# Minibinder variants against a PTS EIIA domain

The target is a PTS EIIA type-1 domain-containing protein from Erysipelotrichales.

Target sequence: MIFGKFKAKKVENYNICSPIKGSVIDITKTNDPLFKEEALGKGVGIIAEENTLVSPVNGVIKTFFPTKHAIGITTDDGVDILIHVGIDTVELNGKYFNALKEQGDKVKQGDKLLEVDFDGVKESGYDATVLFVVTNSQEYSSVKSCEGNKTITDTIIEIHK

Starting binder: MKTTVEKLADELKEALDEMEKNPDEESKKKFKNLSPEAKEILEERVEEALKKGNKLKLLDIAVIIAAFGGFEEVRKIIKEVMK

The predicted pose of the binder on its target:
């Protein structure tokens, strides 16, 4: 078992901070059936209190669609994250979204990714909840949400390998 | 013969089939598993978007698929849609 302890040093647990200040609820309490049923993975919904989303991780932006409402990030540790701002907000065709990064960019925790006019989104009749999921949740022993009022330095998701 | 929207819808349905069907070891390395329930919902959304000619909704589905792997195929889909 001595060598087992040595190799166990390569097994890591990951905590993911919030990308934006807001009220965090478990993904199962959100309103899109695809996300709510955890079919895309475990995660959270965030009711944003600010307008700037930051990277919660060090990694690479794998997907940043031209409509700017959704961002896919793979972390340096191999965690796959989808940040989908609102429900059906693709229909806004980029209105109210201002991208501050591009697909392929390397990011560090705290880097600004996206400015969102959340009031504009809501006034247009859309649910503006930020849907945040770990799309490779099945690779981990557990992926747990941390609900409550959170800032960009507070943990919202705890991952055990 | 096929419109851009029809081609995109066909490509998305094919990707969903590959993600759901119990794929061999090579396909699993390329795509993460997608539950049958998620596939069914996404297929319904593809069909609804196709009926309405809603290219933007198909693009949203492609973003979701990209989060499950197959980034190169999804890039091709995105590039075609955004022409």
């Amino acid at each position: 078992m001595i060598f087992g302890k040595f190799k166990a040093k390569k097994v890591e647990n990951y905590n993911i901070c919030s990308p934006i200040k807001g009220s965090v609820i478990d993904i199962t309490k959100t309103n899109d059936p695809l996300f709510k049923e955890e079919a895309l993975g475990k995660g959270v919904g965030i009711i944003a209190e600010e307008n700037t989303l930051v990277s919660p991780v060090n990694g690479v932006i794998k997907t940043f669609f031209p409509t700017k409402h959704a961002i896919g990030i793979t972390t340096d540790d191999g965690v796959d994250i989808l940040i989908h701002v609102g429900i059906d907000t693709v229909e806004l065709n980029g209105k109210y979204f201002n991208a501050l990064k591009e697909q392929g960019d390397k990011v560090k925790q705290g880097d600004k990714l996206l400015e969102v006019d959340f009031d504009g989104v809501k006034e247009s009749g859309y649910d503006a909840t930020v849907l945040f999921v770990v799309t490779n949740s099945q690779e981990y022993s557990s992926v747990k949400s941390c609900e409550g009022n959170k800032t960009i330095t507070d943990t919202i998701i705890e991952i055990h390998k | 013969m096929k419109t851009t929207v029809e081609k995109l819808a066909d490509e998305l349905k094919e990707a969903l089939d590959e993600m759901e069907k119990n794929p061999d070891e090579e396909s699993k390395k390329k795509f993460k598993n997608l539950s049958p329930e998620a596939k069914e919902i996404l297929e319904e959304r593809v069909e609804e978007a196709l009926k309405k000619g809603n290219k933007l909704k198909l693009l949203d589905i492609a973003v979701i698929i990209a989060a499950f792997g197959g980034f190169e195929e999804v890039r091709k889909i995105i590039k075609e849609v955004m022409k």

All structures and binding outcomes here are predictions from modelled interfaces, not measurements.

## Helix 4 and its surroundings

The first mutant applies R45→K + L59→K + F71→N to the starting design, the initial reference. Binder R45 forms a salt bridge with target D32 and rests against target L34, while L59 and F71 only graze target F65 and T63, respectively. The result is a large predicted loss. No reliable binding pose emerges, so contacts cannot explain it, though a charged lysine may sit poorly near the target's F65 ring.

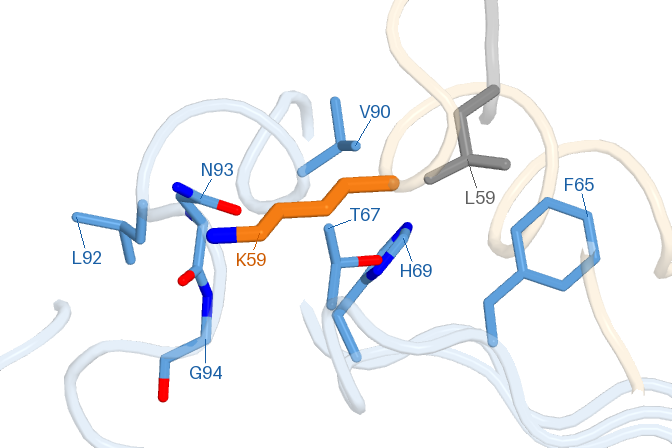
L59→K overlaid on the reference pose near target F65, T67 and V90, with the old side chain gray, the new one orange and target residues blue. Only one of the repeated predictions is pictured each time, with dashes for its possible hydrogen bonds; the discussion ignores those that don't recur across predictions.

L59→Y + V63→I enlarges two binder residues beside target F65, which L59 skims and V63 contacts. Predicted affinity rises, and this mutant becomes the reference. In a shifted pose, Y59 meets target T67 and V90, I63 stays on target F65, and helix 1 reaches target P66 and T67, although R45 loses its bridge to target D32. Fuller coverage of the target's F65 loop may explain the gain, but neither change is tested alone.

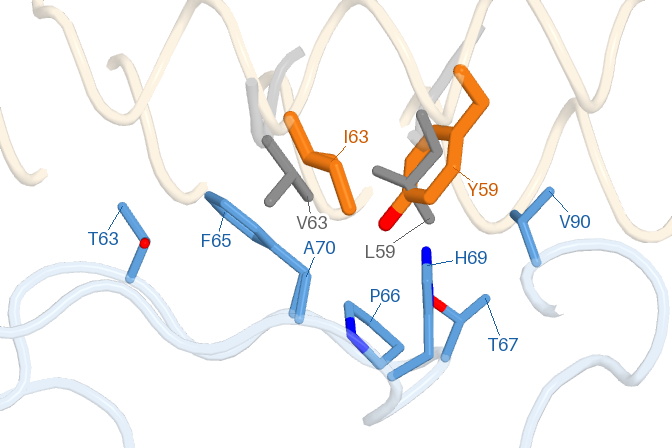
L59→Y + V63→I beside target F65, P66, T67 and V90.

In I41→K + Y59→T, the old isoleucine touches target A39 and the tyrosine lies against target T67 and V90. The modelled interaction gets much weaker, with no dependable pose. Adding charge at a nonpolar contact and removing a broad ring could both be costly.

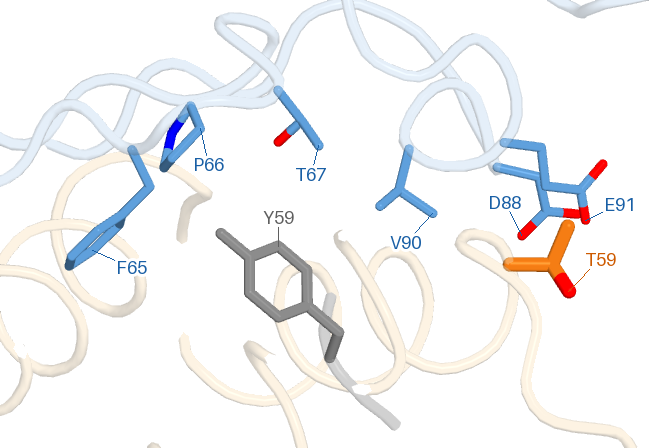
Y59→T overlaid on the reference pose near target F65, T67 and V90.

I63→V + G69→D trims the binder side chain on target F65 and replaces a loop glycine that has no steady partner. This is predicted to diminish binding sharply, and the binder cannot be placed with confidence. Since the starting design docks with valine at 63, the aspartate may be straining the turn after helix 4.

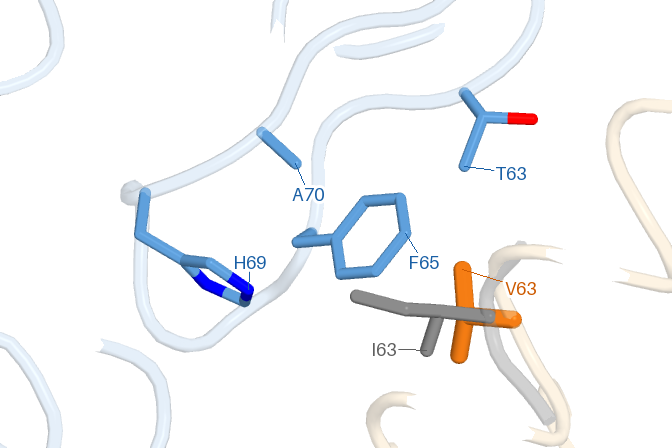
I63→V near target T63, F65, H69 and A70.

T4→H + S35→N + D60→L alters two binder residues that brush target N93 and Q138, along with D60, which hydrogen-bonds to target H69 and H84 and touches target V90. Predicted affinity falls steeply, leaving no trustworthy pose. Leucine cannot accept hydrogen bonds from the histidines, a likely contributor.

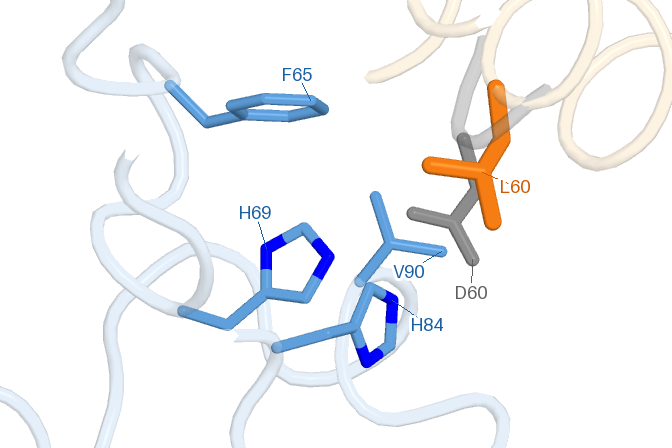
D60→L among target F65, H69, H84 and V90.

E11→N + D60→E + F68→Y changes the same histidine partner, plus E11, which touches target P66, and F68, which lies against target L40 and T135. The mutant is expected to be a far weaker binder and finds no convincing placement. Glutamate keeps the charge but may be too long for the histidine site, and tyrosine's hydroxyl may fit poorly at 68.

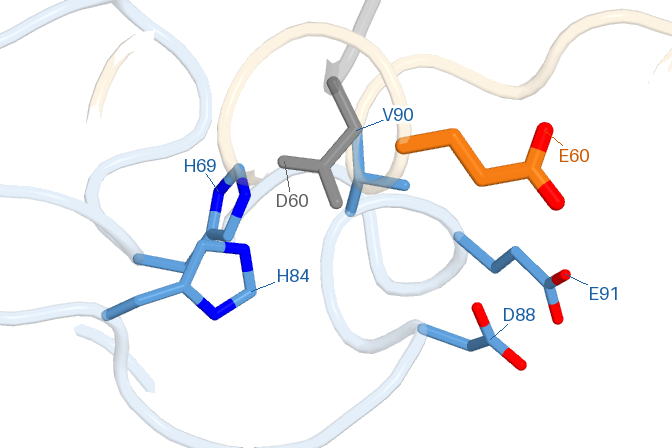
D60→E overlaid on the reference pose near target H69, H84 and D88.

With L12→F + L34→W + A67→T, three binder side chains grow. L12 sits on target F65, while binder L34 and A67 lightly touch target A39 and T63. A large predicted loss follows. Crowding is plausible, but there is no reliable pose in which to check it.

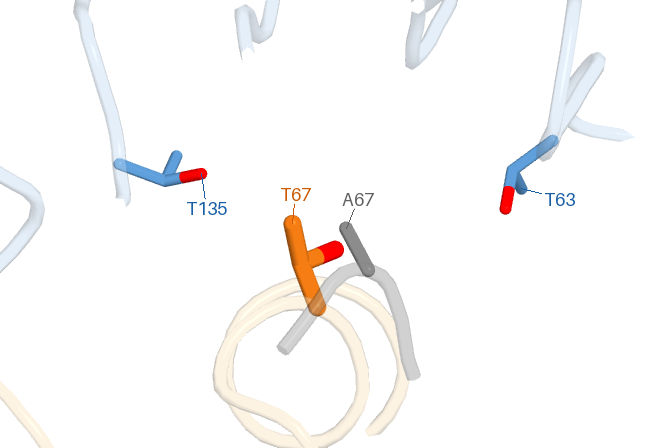
A67→T near target T63 and T135.

## Helix 3 and the flanking contacts

L34→M + R45→G replaces binder L34, at the fringe of target A39, and R45, which now leans on target L34 and pairs with target E37. The combination is predicted to boost binding and becomes the reference. M34 only grazes target Q138, and G45 has no steady partner. Binder E37 gains contact with target A39, while A38, L42 and I64 give up contacts. These differences do not readily explain the gain.

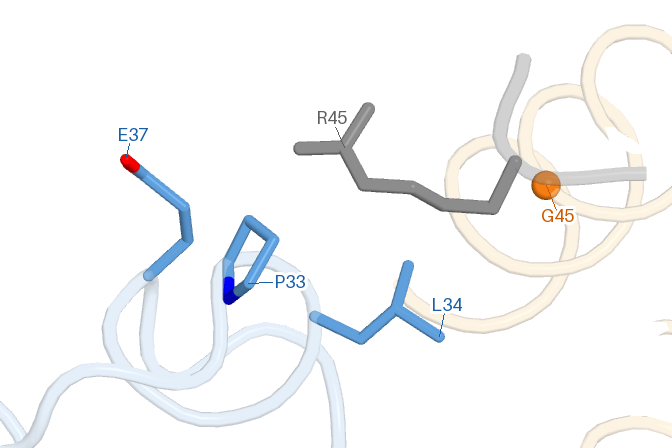
R45→G opposite target P33, L34 and E37.

K30→E + A38→E + Y59→K comes next. Binder K30 hydrogen-bonds to target T74 and salt-bridges to target D80, A38 skims target A39 and L40, and Y59 covers target T67 and V90. Predicted affinity falls a long way, and no pose is credible. Glutamate at 30 would probably repel target D80, and the other new charges may be awkward near nonpolar surface.

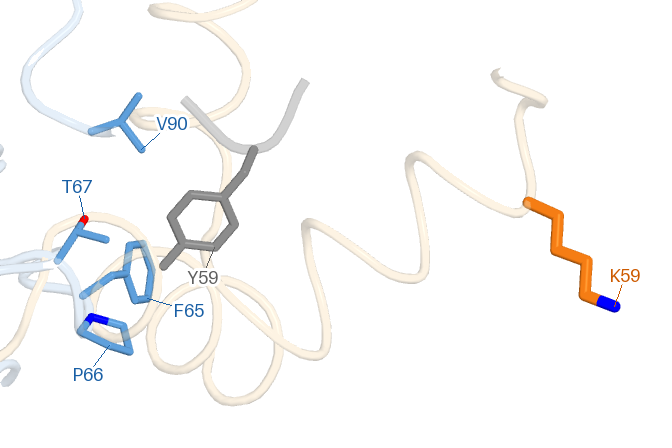
Y59→K overlaid on the reference pose near target F65, P66, T67 and V90.

L8→R + E11→L + I63→V affects the binder's contacts with target T67 and N93 (from L8), P66 (from E11) and F65 (from I63). The modelled interaction gets far weaker, again without a settled pose. Together, the changes may loosen the fit around the target's F65 loop.

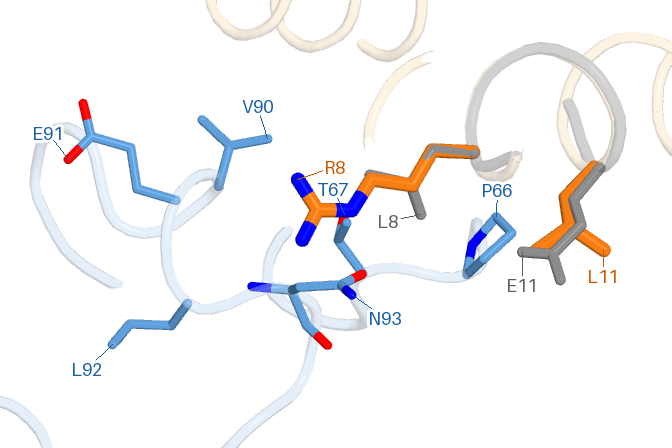
L8→R + E11→L overlaid on the reference pose near target P66, T67 and N93.

In A15→M + K30→A + I41→Y, binder A15 starts against target F65, K30 is paired with target T74 and D80, and I41 nestles among target L34, E37, A39 and L40. The predicted loss is large. M15 extends to target P66, A30 gives up the polar links, and Y41 trades target A39 and L40 for P33. Binder I64 and A67 also leave target H84 and L82, suggesting that added bulk disturbs the seating of helix 4.

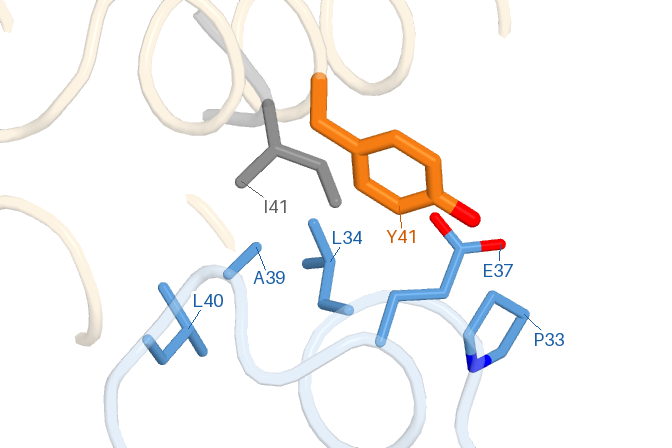
I41→Y beside target P33, L34, E37, A39 and L40.

L42→M + L56→Y replaces binder leucines that touch target L40 and E91, respectively. It is predicted to diminish binding greatly. Both contacts survive and Y56 adds target V90, but binder L12 and A15 leave target F65, and M19 leaves target Q103. The local addition may come at the expense of helix 1.

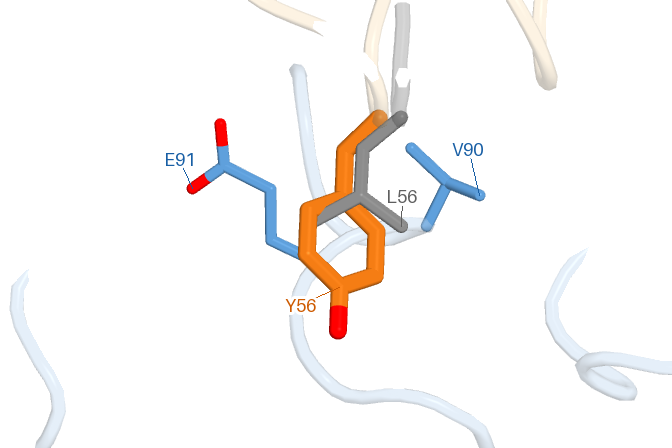
L56→Y beside target V90 and E91.

## The target's F65 patch and the rim

G45→R + Y59→L + V74→M restores two starting residues and lengthens one in helix 5. Binder G45 and V74 lack steady partners, while Y59 touches target T67 and V90. The outcome is a predicted gain, making this the reference. R45 salt-bridges to target E37, L59 makes no lasting contact, and M74 reaches target F65. Binder K57 also picks up a bridge to target D32. A flexible methionine against the aromatic ring may help, as may the charge pairs, but their contributions cannot be separated.

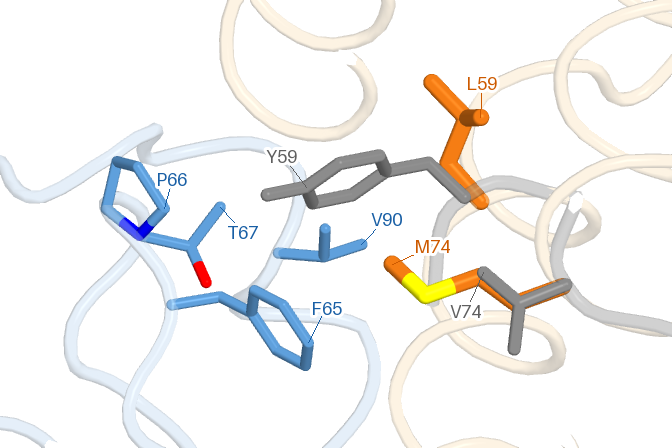
Y59→L + V74→M near target F65, P66, T67 and V90.

M19→Q + F68→Q puts amides where binder M19 meets target F65 and Q103 and where F68 meets target L40 and T135. This is expected to be a weaker binder. Q19 disengages, Q68 keeps only target T135, and the pose shifts, taking L12 and A15 off target F65. Glutamine is probably a poor substitute at these largely hydrophobic sites.

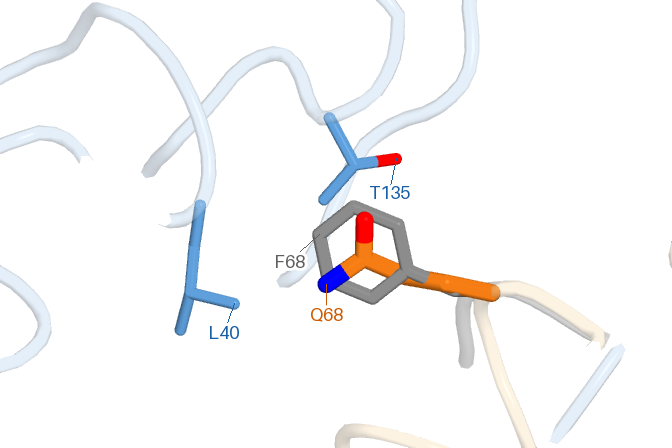
F68→Q near target L40 and T135.

R45→M + I63→L changes the binder's partner for target E37 and an isoleucine resting on target F65. Predicted affinity falls sharply. M45 touches target L34 and L63 touches target F65 and P66, but the binder shifts, and E11, L12 and A15 lose their hold on that loop. Because an earlier gain occurs without arginine at 45, leucine's different branching is a reasonable suspect, though not an isolated one.

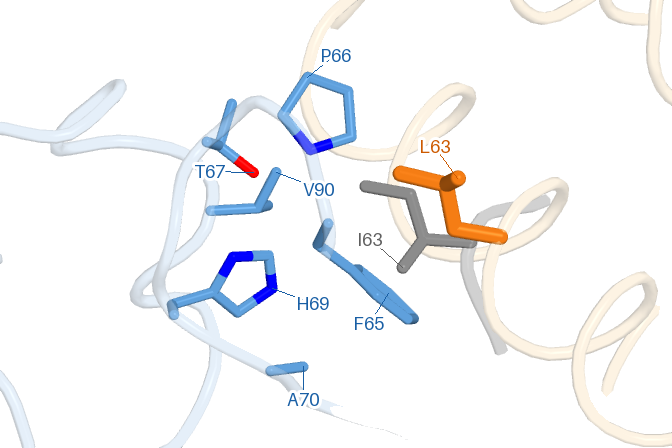
I63→L near target F65, P66, T67 and H69.

In L56→D + M74→F, the outgoing leucine lies along target E91 and the methionine against target F65. The modelled interaction gets much weaker. D56 remains beside target E91, where like charges may repel, and F74 makes no steady contact, perhaps because a rigid ring cannot follow methionine's path. Binder K57 also loses its bridge to target D32.

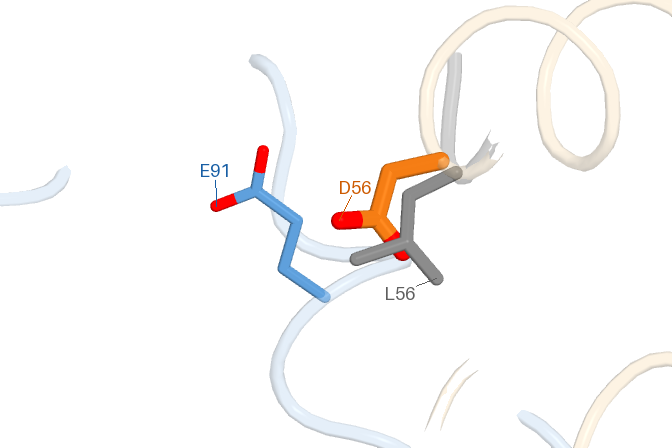
L56→D beside target E91.

L8→Y + L56→Q + F71→D replaces binder leucines on target T67 and E91 and a phenylalanine that just reaches target T63. It brings a large predicted loss. Y8 has no stable partner, Q56 stays by target E91, and D71 only brushes target K62. The pose shifts and helix 1 loses contacts with target F65 and P66, possibly because tyrosine is too bulky at 8.

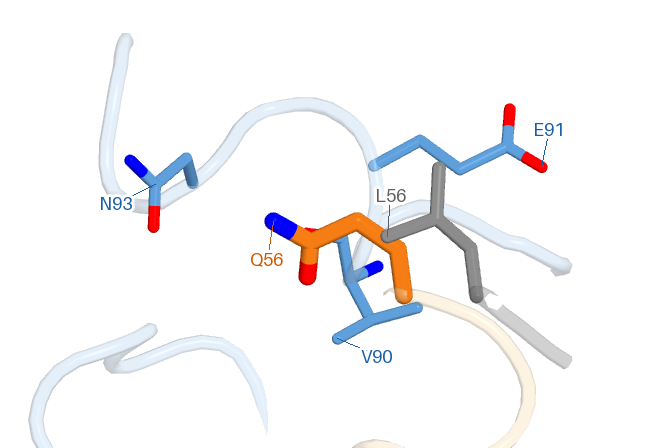
L56→Q near target V90, E91 and N93.

L12→M + K30→A + F68→L alters the binder's contact with target F65, its salt bridge to target D80, and its ring against target L40 and T135, respectively. The mutant is predicted to diminish binding. M12 and A30 retain only glancing contacts, and L68 keeps target T135 but loses L40. Thinner packing and the missing charge pair probably outweigh the contacts gained elsewhere.

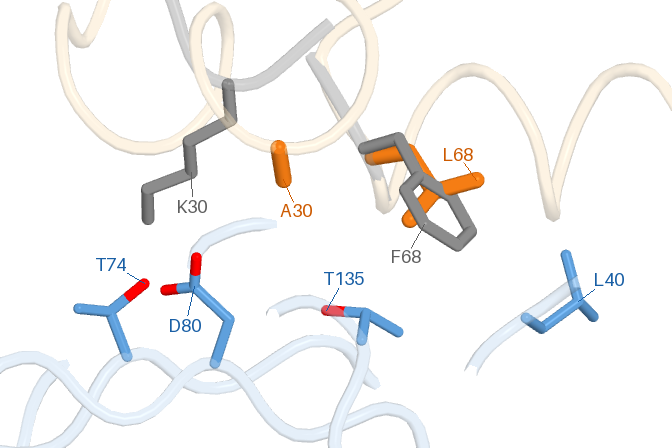
K30→A + F68→L with target L40, T74, D80 and T135.

## The whole interface

The best design is the reference produced by G45→R + Y59→L + V74→M. It differs from the start by L34→M + V63→I + V74→M and is expected to be a far stronger binder, with a confidently modelled interface.

Final binder: MKTTVEKLADELKEALDEMEKNPDEESKKKFKNMSPEAKEILEERVEEALKKGNKLKLLDIAIIIAAFGGFEEMRKIIKEVMK

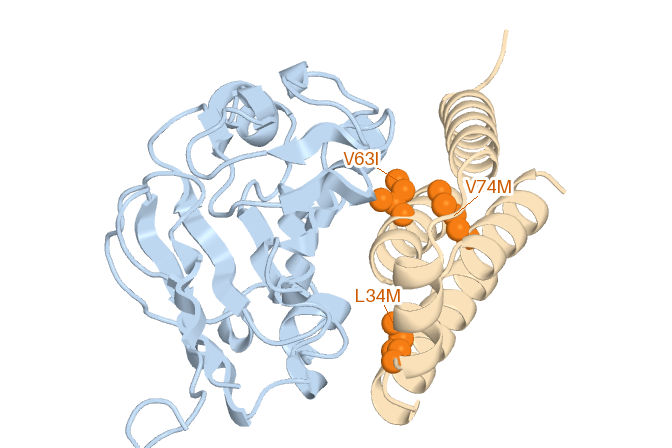
The final complex, with the target pale blue, the binder pale orange and the side chains that differ from the start as orange spheres.

The predictions favor a close, nonpolar surround for target F65, supplied by binder L12, A15, M19, I63, A66 and M74, with L8 and E11 on neighboring target T67 and P66. A second hydrophobic group, binder I41, L42, I64, A67 and F68, covers the surface around target L34, A39, L40 and L82, with phenylalanine the preferred residue at 68. The favored polar contacts are a short aspartate at 60 for target H69 and H84, lysine at 57 for target D32 and D88, and lysine at 30 for target D80. Binder positions 45 and 59 allow some choice: arginine or glycine at 45, and leucine or tyrosine at 59.

Every mutant combines changes, so advice on single positions is an inference. The predictions disfavor lysine at binder 41 or 59, acids facing target D80 or E91, replacements for D60 or F68, and extra bulk at 8, 12, 15, 41 or 56. They also disfavor adding local contacts at the cost of drawing helix 1 away from target F65.